Client: The target is transcriptional regulator ATRX-like isoform X2, from Dendroctonus ponderosae.

Target sequence: MIGANNRFVHLLLKVLICKNCYHFNTSGEFKKDEDGSELYCRWCGQGGQVLCCSSCEFVFCKRCIKNNFGVKKFKEIRNSDDWSCFRCHPEQLSSLRASCAEFMEYYRTELAYKMIRLFL

Starting minibinder: QIKYSKEYLELRKTLTPEKGTLKLKNVTIPYEIFKLSPGRYSVPLFIKASEVTRKDIKKAKNIIRMQKPGLVRFLIVDTN

Predicted starting complex, target first:
């Protein structure tokens, strides 16, 4: 598997994201609502149907939550009166972070192997 | 007594809102929904700051955002 160039690490969440999501999240300040909450999903940068964290200014969109955790988890978050997000309670990301770390170790090993072969 | 922003007053002059109320655990939050264009909404929340917490406001925003396909921008109208 050599597709590492299209997989990036989210600088805050430490999970794998696409190139476009990475560029959005490194592009600068996000617009905020009057109450200080962000307007765009901190995961992917898309607007639309986002859910507010009860504890911080971050929002996360329906699509990112469903795609990474499934419909059942999304419904639990949507129906919750007091949801602390993936920044505030990063233990929710433990499986995704472990997968990210495994991928990055694989990529690092593949790159090192390619560099050795180029210098033979 | 209620100070309306320029933005809210312009909305009322040019558009007719859908009106509603959210009944949360311990508070009721009146709101209006102005459709600006397809997929773009402006939603004043009418908040008594002495009775409504930031968590209540976030819950209200979450509920309304799941009802509307597109971008929802909220306005806070302080009613005391």
């Amino acid at each position: 598997m050599i597709g590492a160039n299209n997989r990036f690490v989210h600088l805050l969440l430490k999970v794998l994201i696409c190139k476009n999501c990475y560029h959005f999240n490194t592009s600068g300040e996000f617009k905020k609502d009057e109450d200080g909450s962000e307007l765009y999903c901190r995961w992917c940068g898309q607007g639309g149907q986002v859910l507010c964290c009860s504890s911080c200014e971050f929002v996360f969109c329906k699509r990112c939550i469903k795609n990474n955790f499934g419909v059942k988890k999304f419904k639990e978050i949507r129906n919750s009166d007091d949801w602390s997000c993936f920044r505030c309670h990063p233990e929710q990301l433990s499986s995704l972070r472990a997968s990210c770390a495994e991928f990055m170790e694989y990529y690092r090993t593949e790159l090192a192997y390619k560099m050795i072969r180029l210098f033979l | 007594q209620i100070k309306y922003s320029k933005e809210y007053l312009e909305l009322r002059k040019t558009l007719t809102p859908e009106k509603g109320t959210l009944k949360l655990k311990n508070v009721t939050i009146p709101y209006e929904i102005f459709k600006l264009s397809p997929g773009r909404y402006s939603v004043p929340l009418f908040i008594k700051a002495s009775e409504v917490t930031r968590k209540d406001i976030k819950k209200a925003k979450n509920i309304i955002r799941m009802q509307k396909p597109g971008l929802v921008r909220f306005l806070i109208v302080d009613t005391n």

Consultant: Every structure and binding outcome here is computed; nothing is measured.

Client: The first trial puts arginine in place of the binder's Lys55 and glutamate in place of its Lys59. What happens?

Consultant: Both sit on helix 2, forming salt bridges with target Asp82 and Asp81, respectively. The variant is predicted to bind far worse. Arg55 keeps its bridge, but Glu59 loses hydrogen bonds to the target backbone and probably repels Asp81. The starting design remains the baseline.

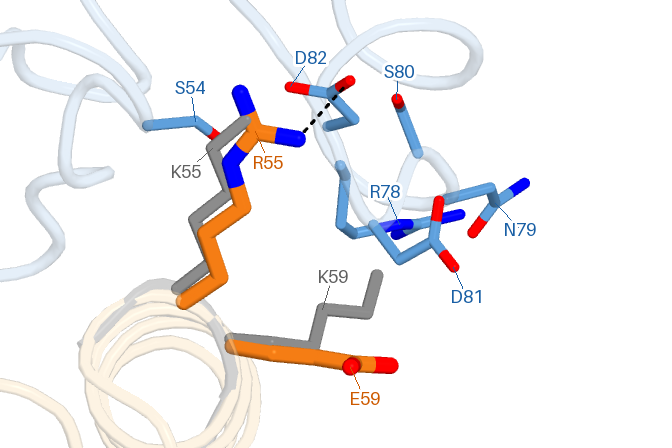
Arginine at 55 and glutamate at 59 (orange) replace lysines (gray) near target Asp81 and Asp82 (blue). Only one of the repeated predictions is pictured each time, with dashes for its possible hydrogen bonds; the text follows the consensus of the predictions, so the two can differ.

Client: What about glutamate in place of Arg65 and alanine in place of Gly70?

Consultant: Arg65, on helix 2, rests against target Val50; Gly70, in a loop, grazes target Gly48 and Gln49. This comes out behind in the prediction. Glu65 shifts from Val50 to Gln49, and its charge may suit this acidic site poorly.

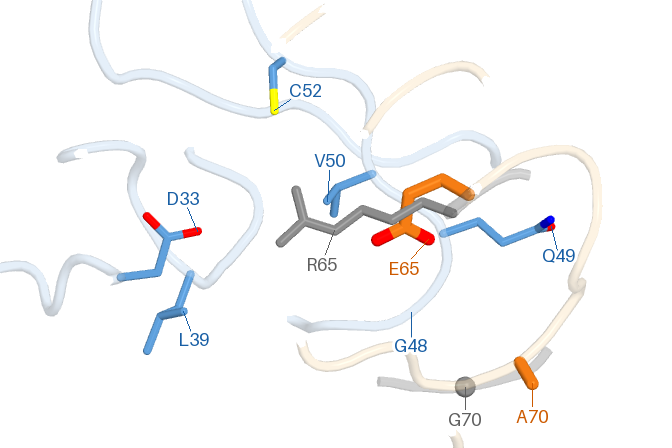
Glutamate at 65 and alanine at 70, with target Gly48, Gln49 and Val50.

Client: And asparagine in place of Arg65, with glycine in place of Pro69?

Consultant: Arg65 also hydrogen-bonds through its backbone to target Gln49, which the loop's Pro69 brushes. The calculation strongly favors this pair, which becomes the baseline. Asn65 hydrogen-bonds to the backbone of target Val50, while binder Leu71 and Phe74 gain contacts with target Tyr40 and Asp33. A shorter side chain and freer loop may let strand 4 settle closer.

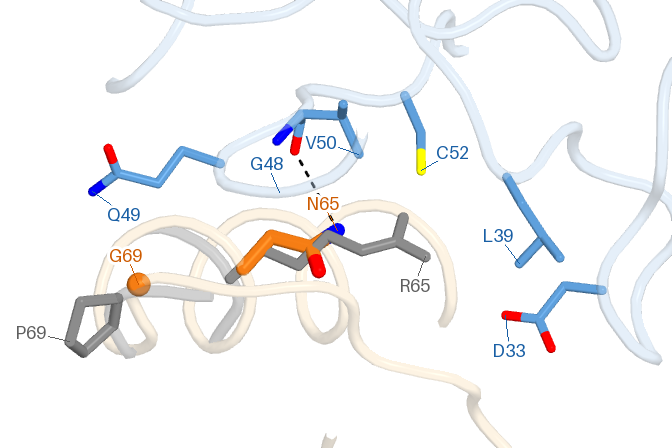
Asparagine at 65 and glycine at 69, with target Gln49 and Val50.

Client: Arginine in place of Val72 and asparagine in place of Ile76?

Consultant: On strand 4, Val72 skims target Asp33 and Leu39, and Ile76's backbone bonds to target Glu34. Predicted binding is worse. That bond survives, but binder Leu75 slips off Glu34, perhaps because two good strand-forming residues are gone.

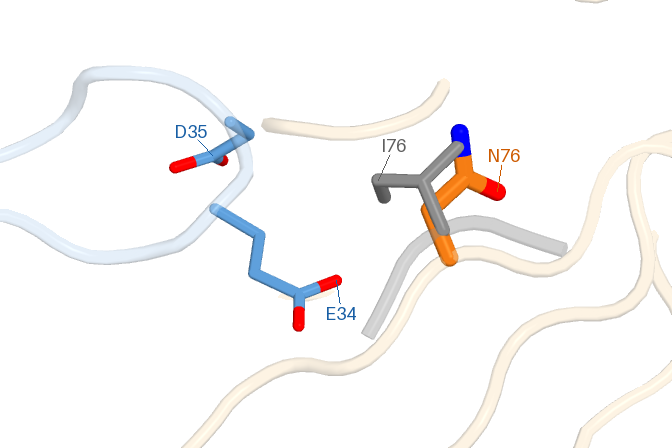
Asparagine at 76, with target Glu34 and Asp35.

Client: How about threonine in place of Lys58 and isoleucine in place of Asn65?

Consultant: Lys58, on helix 2, hydrogen-bonds to the target backbone at Cys53 and Cys56, as Asn65 does at Val50. The variant falls far behind in the prediction. It has no reliable placement, so I can only infer that threonine lacks the reach and isoleucine the polar group.

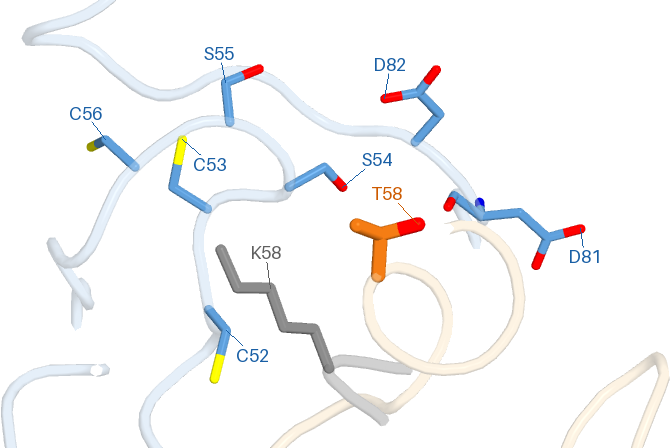
Threonine at 58, overlaid on the baseline's pose, near target Cys53 and Cys56.

Client: Lysine in place of Ile2 and phenylalanine in place of Met66?

Consultant: Ile2, in a loop, touches target Glu34; Met66, on helix 2, nestles among target Gln49, Val50, Leu51, Phe74 and Arg78. The calculation disfavors the pair. Lys2 has no lasting contact. Phe66 keeps methionine's partners and adds target Lys62, but binder Lys59 loses backbone bonds, suggesting the rigid ring shifts the helix.

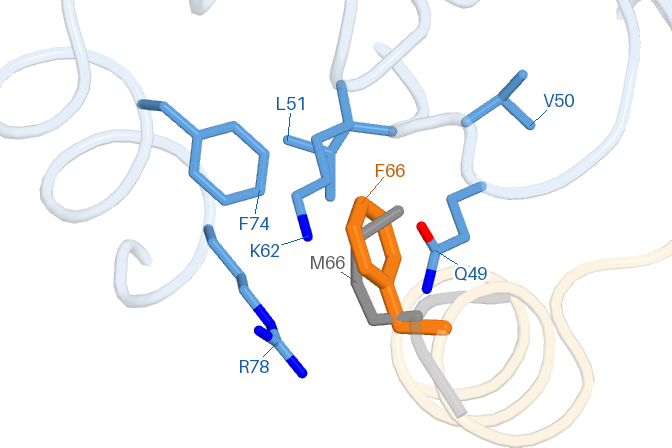
Phenylalanine at 66, with target Leu51, Phe74 and Arg78.

Client: What of tyrosine in place of Arg54 and lysine in place of Val72?

Consultant: Arg54, on helix 2, bonds to the backbone of target Asp35; Val72 hardly engages the target. The prediction is essentially unchanged, so the baseline stays. Tyr54 loses that bond while Lys72 gains one to the backbone of target Gly48, possibly an even trade.

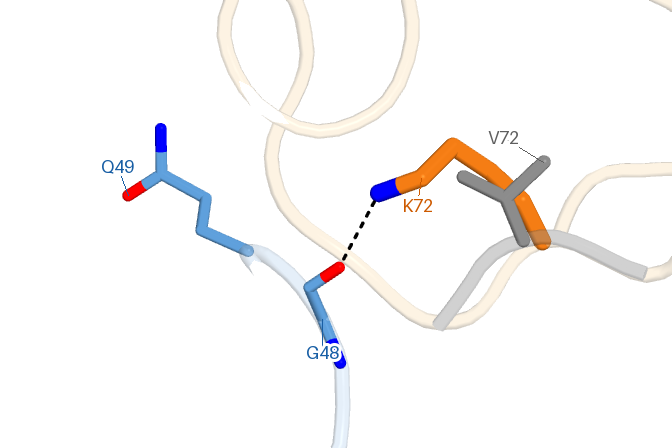
Lysine at 72, with target Gly48 and Gln49.

Client: Glycine in place of Lys58 and tyrosine in place of the binder's Phe74?

Consultant: Besides hydrogen-bonding, Lys58 lies against target Cys52 and Ser54; Phe74's backbone bonds to target Asp33. This is predicted to bind much worse. Tyr74 keeps its bond, whereas Gly58 merely grazes Cys52 and may weaken the helix, making it the likelier cause.

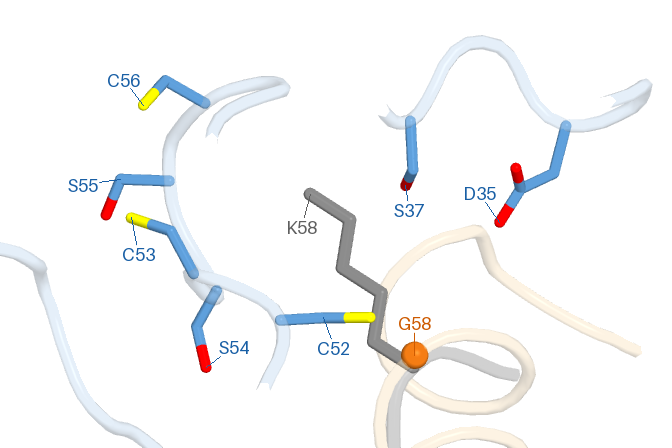
Glycine at 58, with target Cys52, Cys53, Ser54 and Cys56.

Client: And methionine in place of Lys58, with aspartate in place of Asn62?

Consultant: Asn62, a helical turn beyond Lys58 and its backbone bonds, touches target Leu51 and bonds to the backbone of Cys52. The calculation heavily disfavors this variant. No dependable pose emerges, but methionine lacks lysine's donor group and aspartate lacks asparagine's, which plausibly matters.

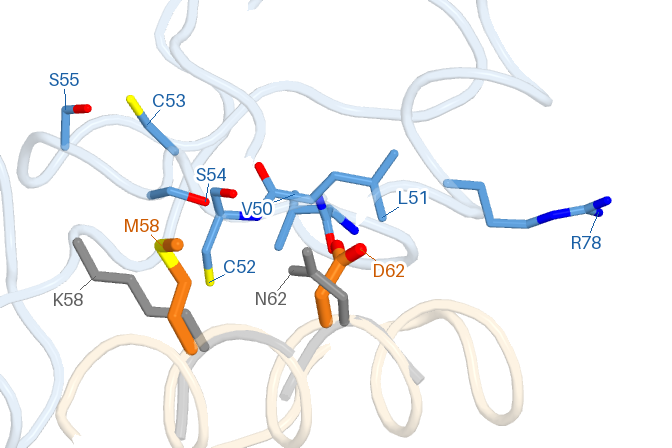
Methionine at 58 and aspartate at 62, overlaid on the baseline's pose, near target Leu51, Cys52 and Cys53.

Client: Glutamate in place of Lys55 and arginine in place of Asn65?

Consultant: Lys55 pairs with target Asp82, and Asn65 bonds to target Val50. The result comes out far behind in the prediction. Both links disappear, though Arg65 still touches Val50, and Asp82 probably repels the glutamate.

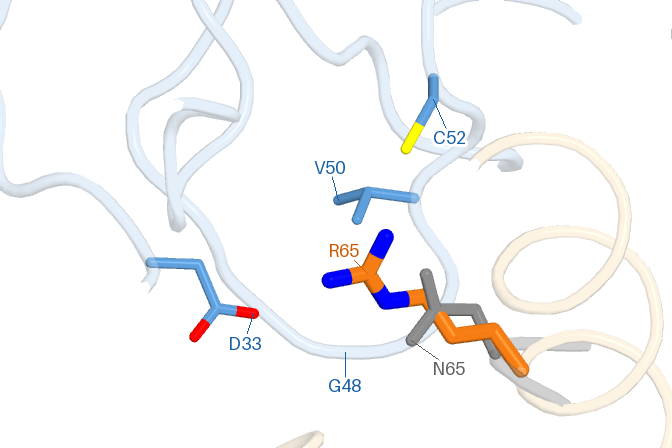
Arginine at 65, with target Val50 and Cys52.

Client: What about lysine in place of Ile2 and alanine in place of the binder's Phe74?

Consultant: Ile2 leans on target Glu34, while Phe74 holds target Asp33 through its backbone alone. This is predicted to bind better and becomes the baseline. Ala74 keeps the bond, suggesting the ring is dispensable, and Lys2 leaves the interface. The contacts don't explain the gain.

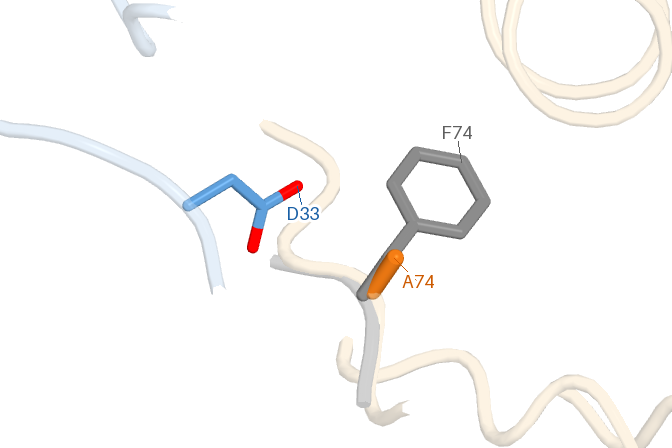
Alanine at 74, with target Asp33.

Client: Histidine in place of Gly69 and serine in place of Leu71?

Consultant: Gly69 brushes target Gln49, and Leu71, on strand 4, sits against target Tyr40. The calculation strongly disfavors the pair. His69 adds no contact, Ser71 loses Tyr40, and binder Ala74 loses its backbone bond. Leucine may therefore anchor the strand.

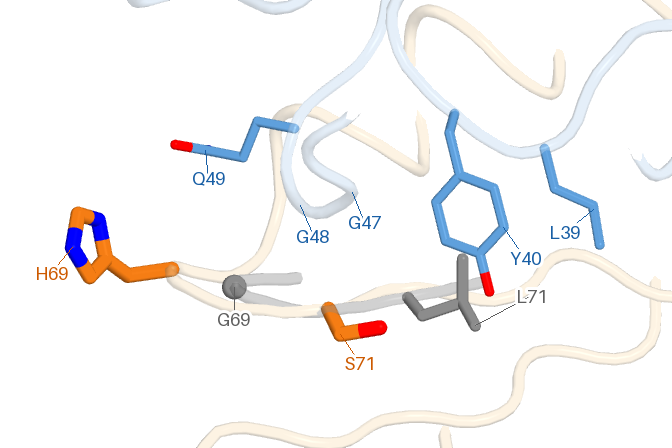
Histidine at 69 and serine at 71, with target Tyr40, Gly48 and Gln49.

Client: Arginine in place of Asn65 and phenylalanine in place of Ala74?

Consultant: These residues hydrogen-bond to target Val50 and Asp33, respectively. Restoring the originals makes predicted binding far worse. Both bonds vanish. Since binder Phe74 keeps its bond when Asn65 is present, arginine seems the likelier culprit.

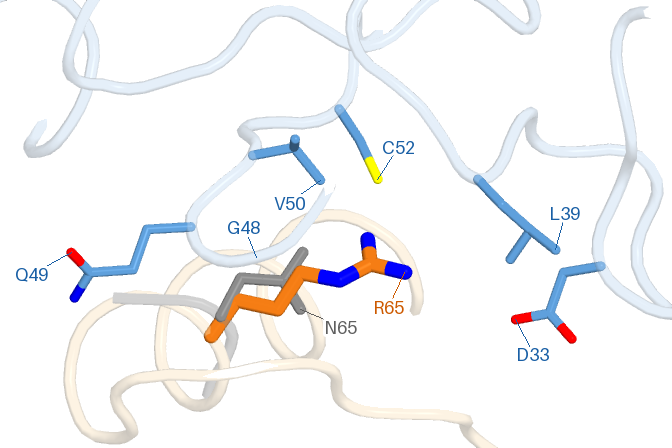
Arginine at 65, with target Asp33, Gln49 and Val50.

Client: How about glycine in place of Lys55 and lysine in place of Leu75?

Consultant: Lys55 bridges to target Asp82; Leu75, on strand 4, rests on target Glu34. This lands well behind in the prediction. Lys75 gains a salt bridge with Glu34, but Gly55 makes no steady contact and may loosen the helix.

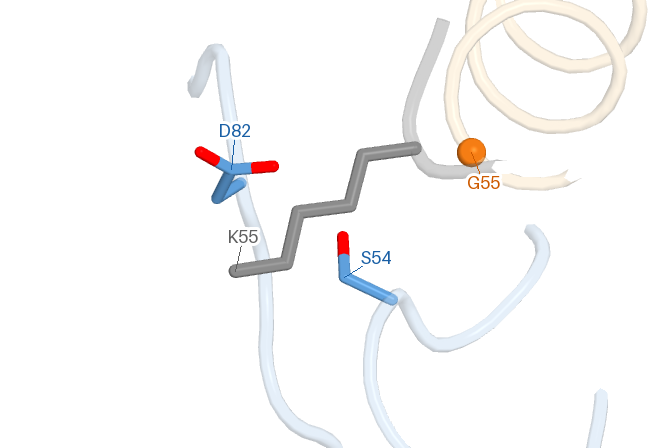
Glycine at 55, with target Ser54 and Asp82.

Client: Leucine in place of Lys68 and arginine in place of Leu75?

Consultant: Lys68, in a loop, skims target Gln49, while Leu75 contacts target Glu34. The variant is predicted to bind far worse. Leu68 finds no partner, and Arg75 exchanges packing for a salt bridge. Both positive residues tried at 75 bridge to Glu34, yet leucine may fit better, though neither mutation is tested alone.

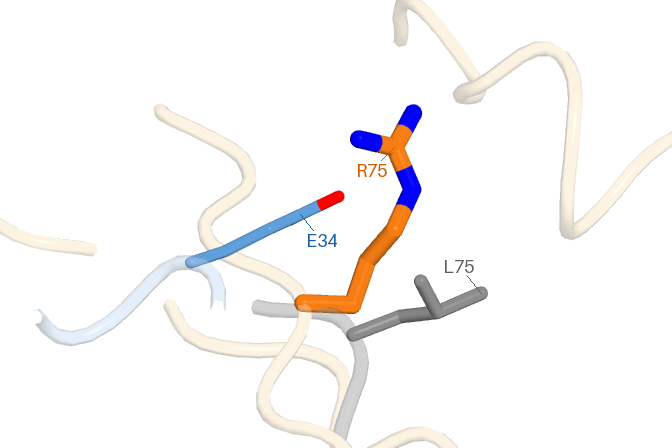
Arginine at 75, with target Glu34.

Client: Leucine in place of Lys25 and alanine in place of Leu71?

Consultant: Lys25, in a loop, just reaches target Asp81; Leu71 lies against target Tyr40. The calculation disfavors this by a wide margin. Leu25 has no stable contact, and Ala71, like serine, loses Tyr40. A new salt bridge from binder Arg73 to target Asp33 apparently cannot compensate.

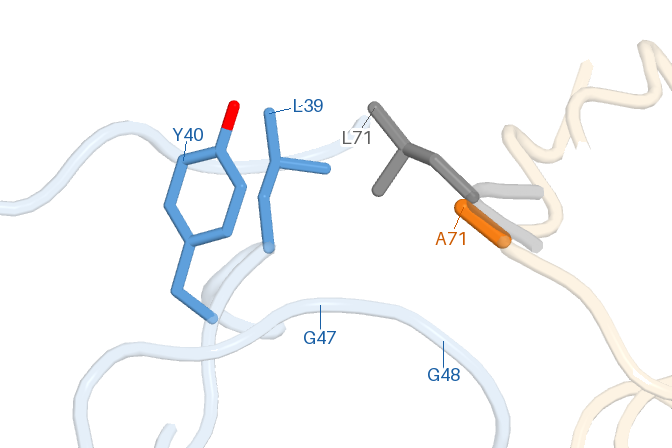
Alanine at 71, with target Tyr40 and Gly48.

Client: Which design is best overall?

Consultant: The baseline carrying Lys2, Asn65, Gly69 and Ala74. It has a confidently modelled interface and is predicted to bind far better than the start.

Final sequence: QKKYSKEYLELRKTLTPEKGTLKLKNVTIPYEIFKLSPGRYSVPLFIKASEVTRKDIKKAKNIINMQKGGLVRALIVDTN

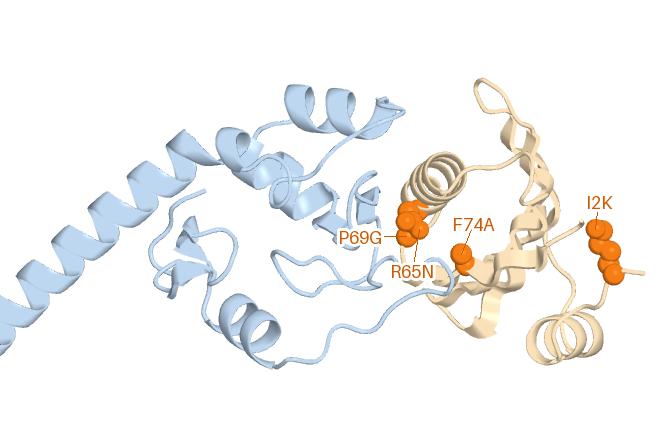
The final complex, with the target pale blue, the binder pale orange and the mutated side chains as orange spheres.

Client: So what does this target want from a binder?

Consultant: The mutations come in pairs, so individual preferences are inferences. On helix 2, the predictions favor positive side chains facing the target's acids: Lys55 at Asp82, Lys59 at Asp81, and the unvaried Lys61 at Asp33 and Asp35. They favor hydrogen bonds from Lys58, Asn62 and Asn65 to the target backbone, and flexible, hydrophobic Met66 against target Leu51 and Phe74.

On strand 4, they favor leucine at 71 against target Tyr40, leucine at 75 against Glu34, and backbone bonds from 74 and 76, with alanine sufficient at 74. They disfavor acids at 55, 59, 62 and 65, replacing Lys58, arginine at 65, phenylalanine at 66, glycine at 55 and small residues at 71. An added salt bridge is no guarantee of better predicted binding when packing or hydrogen bonds are lost.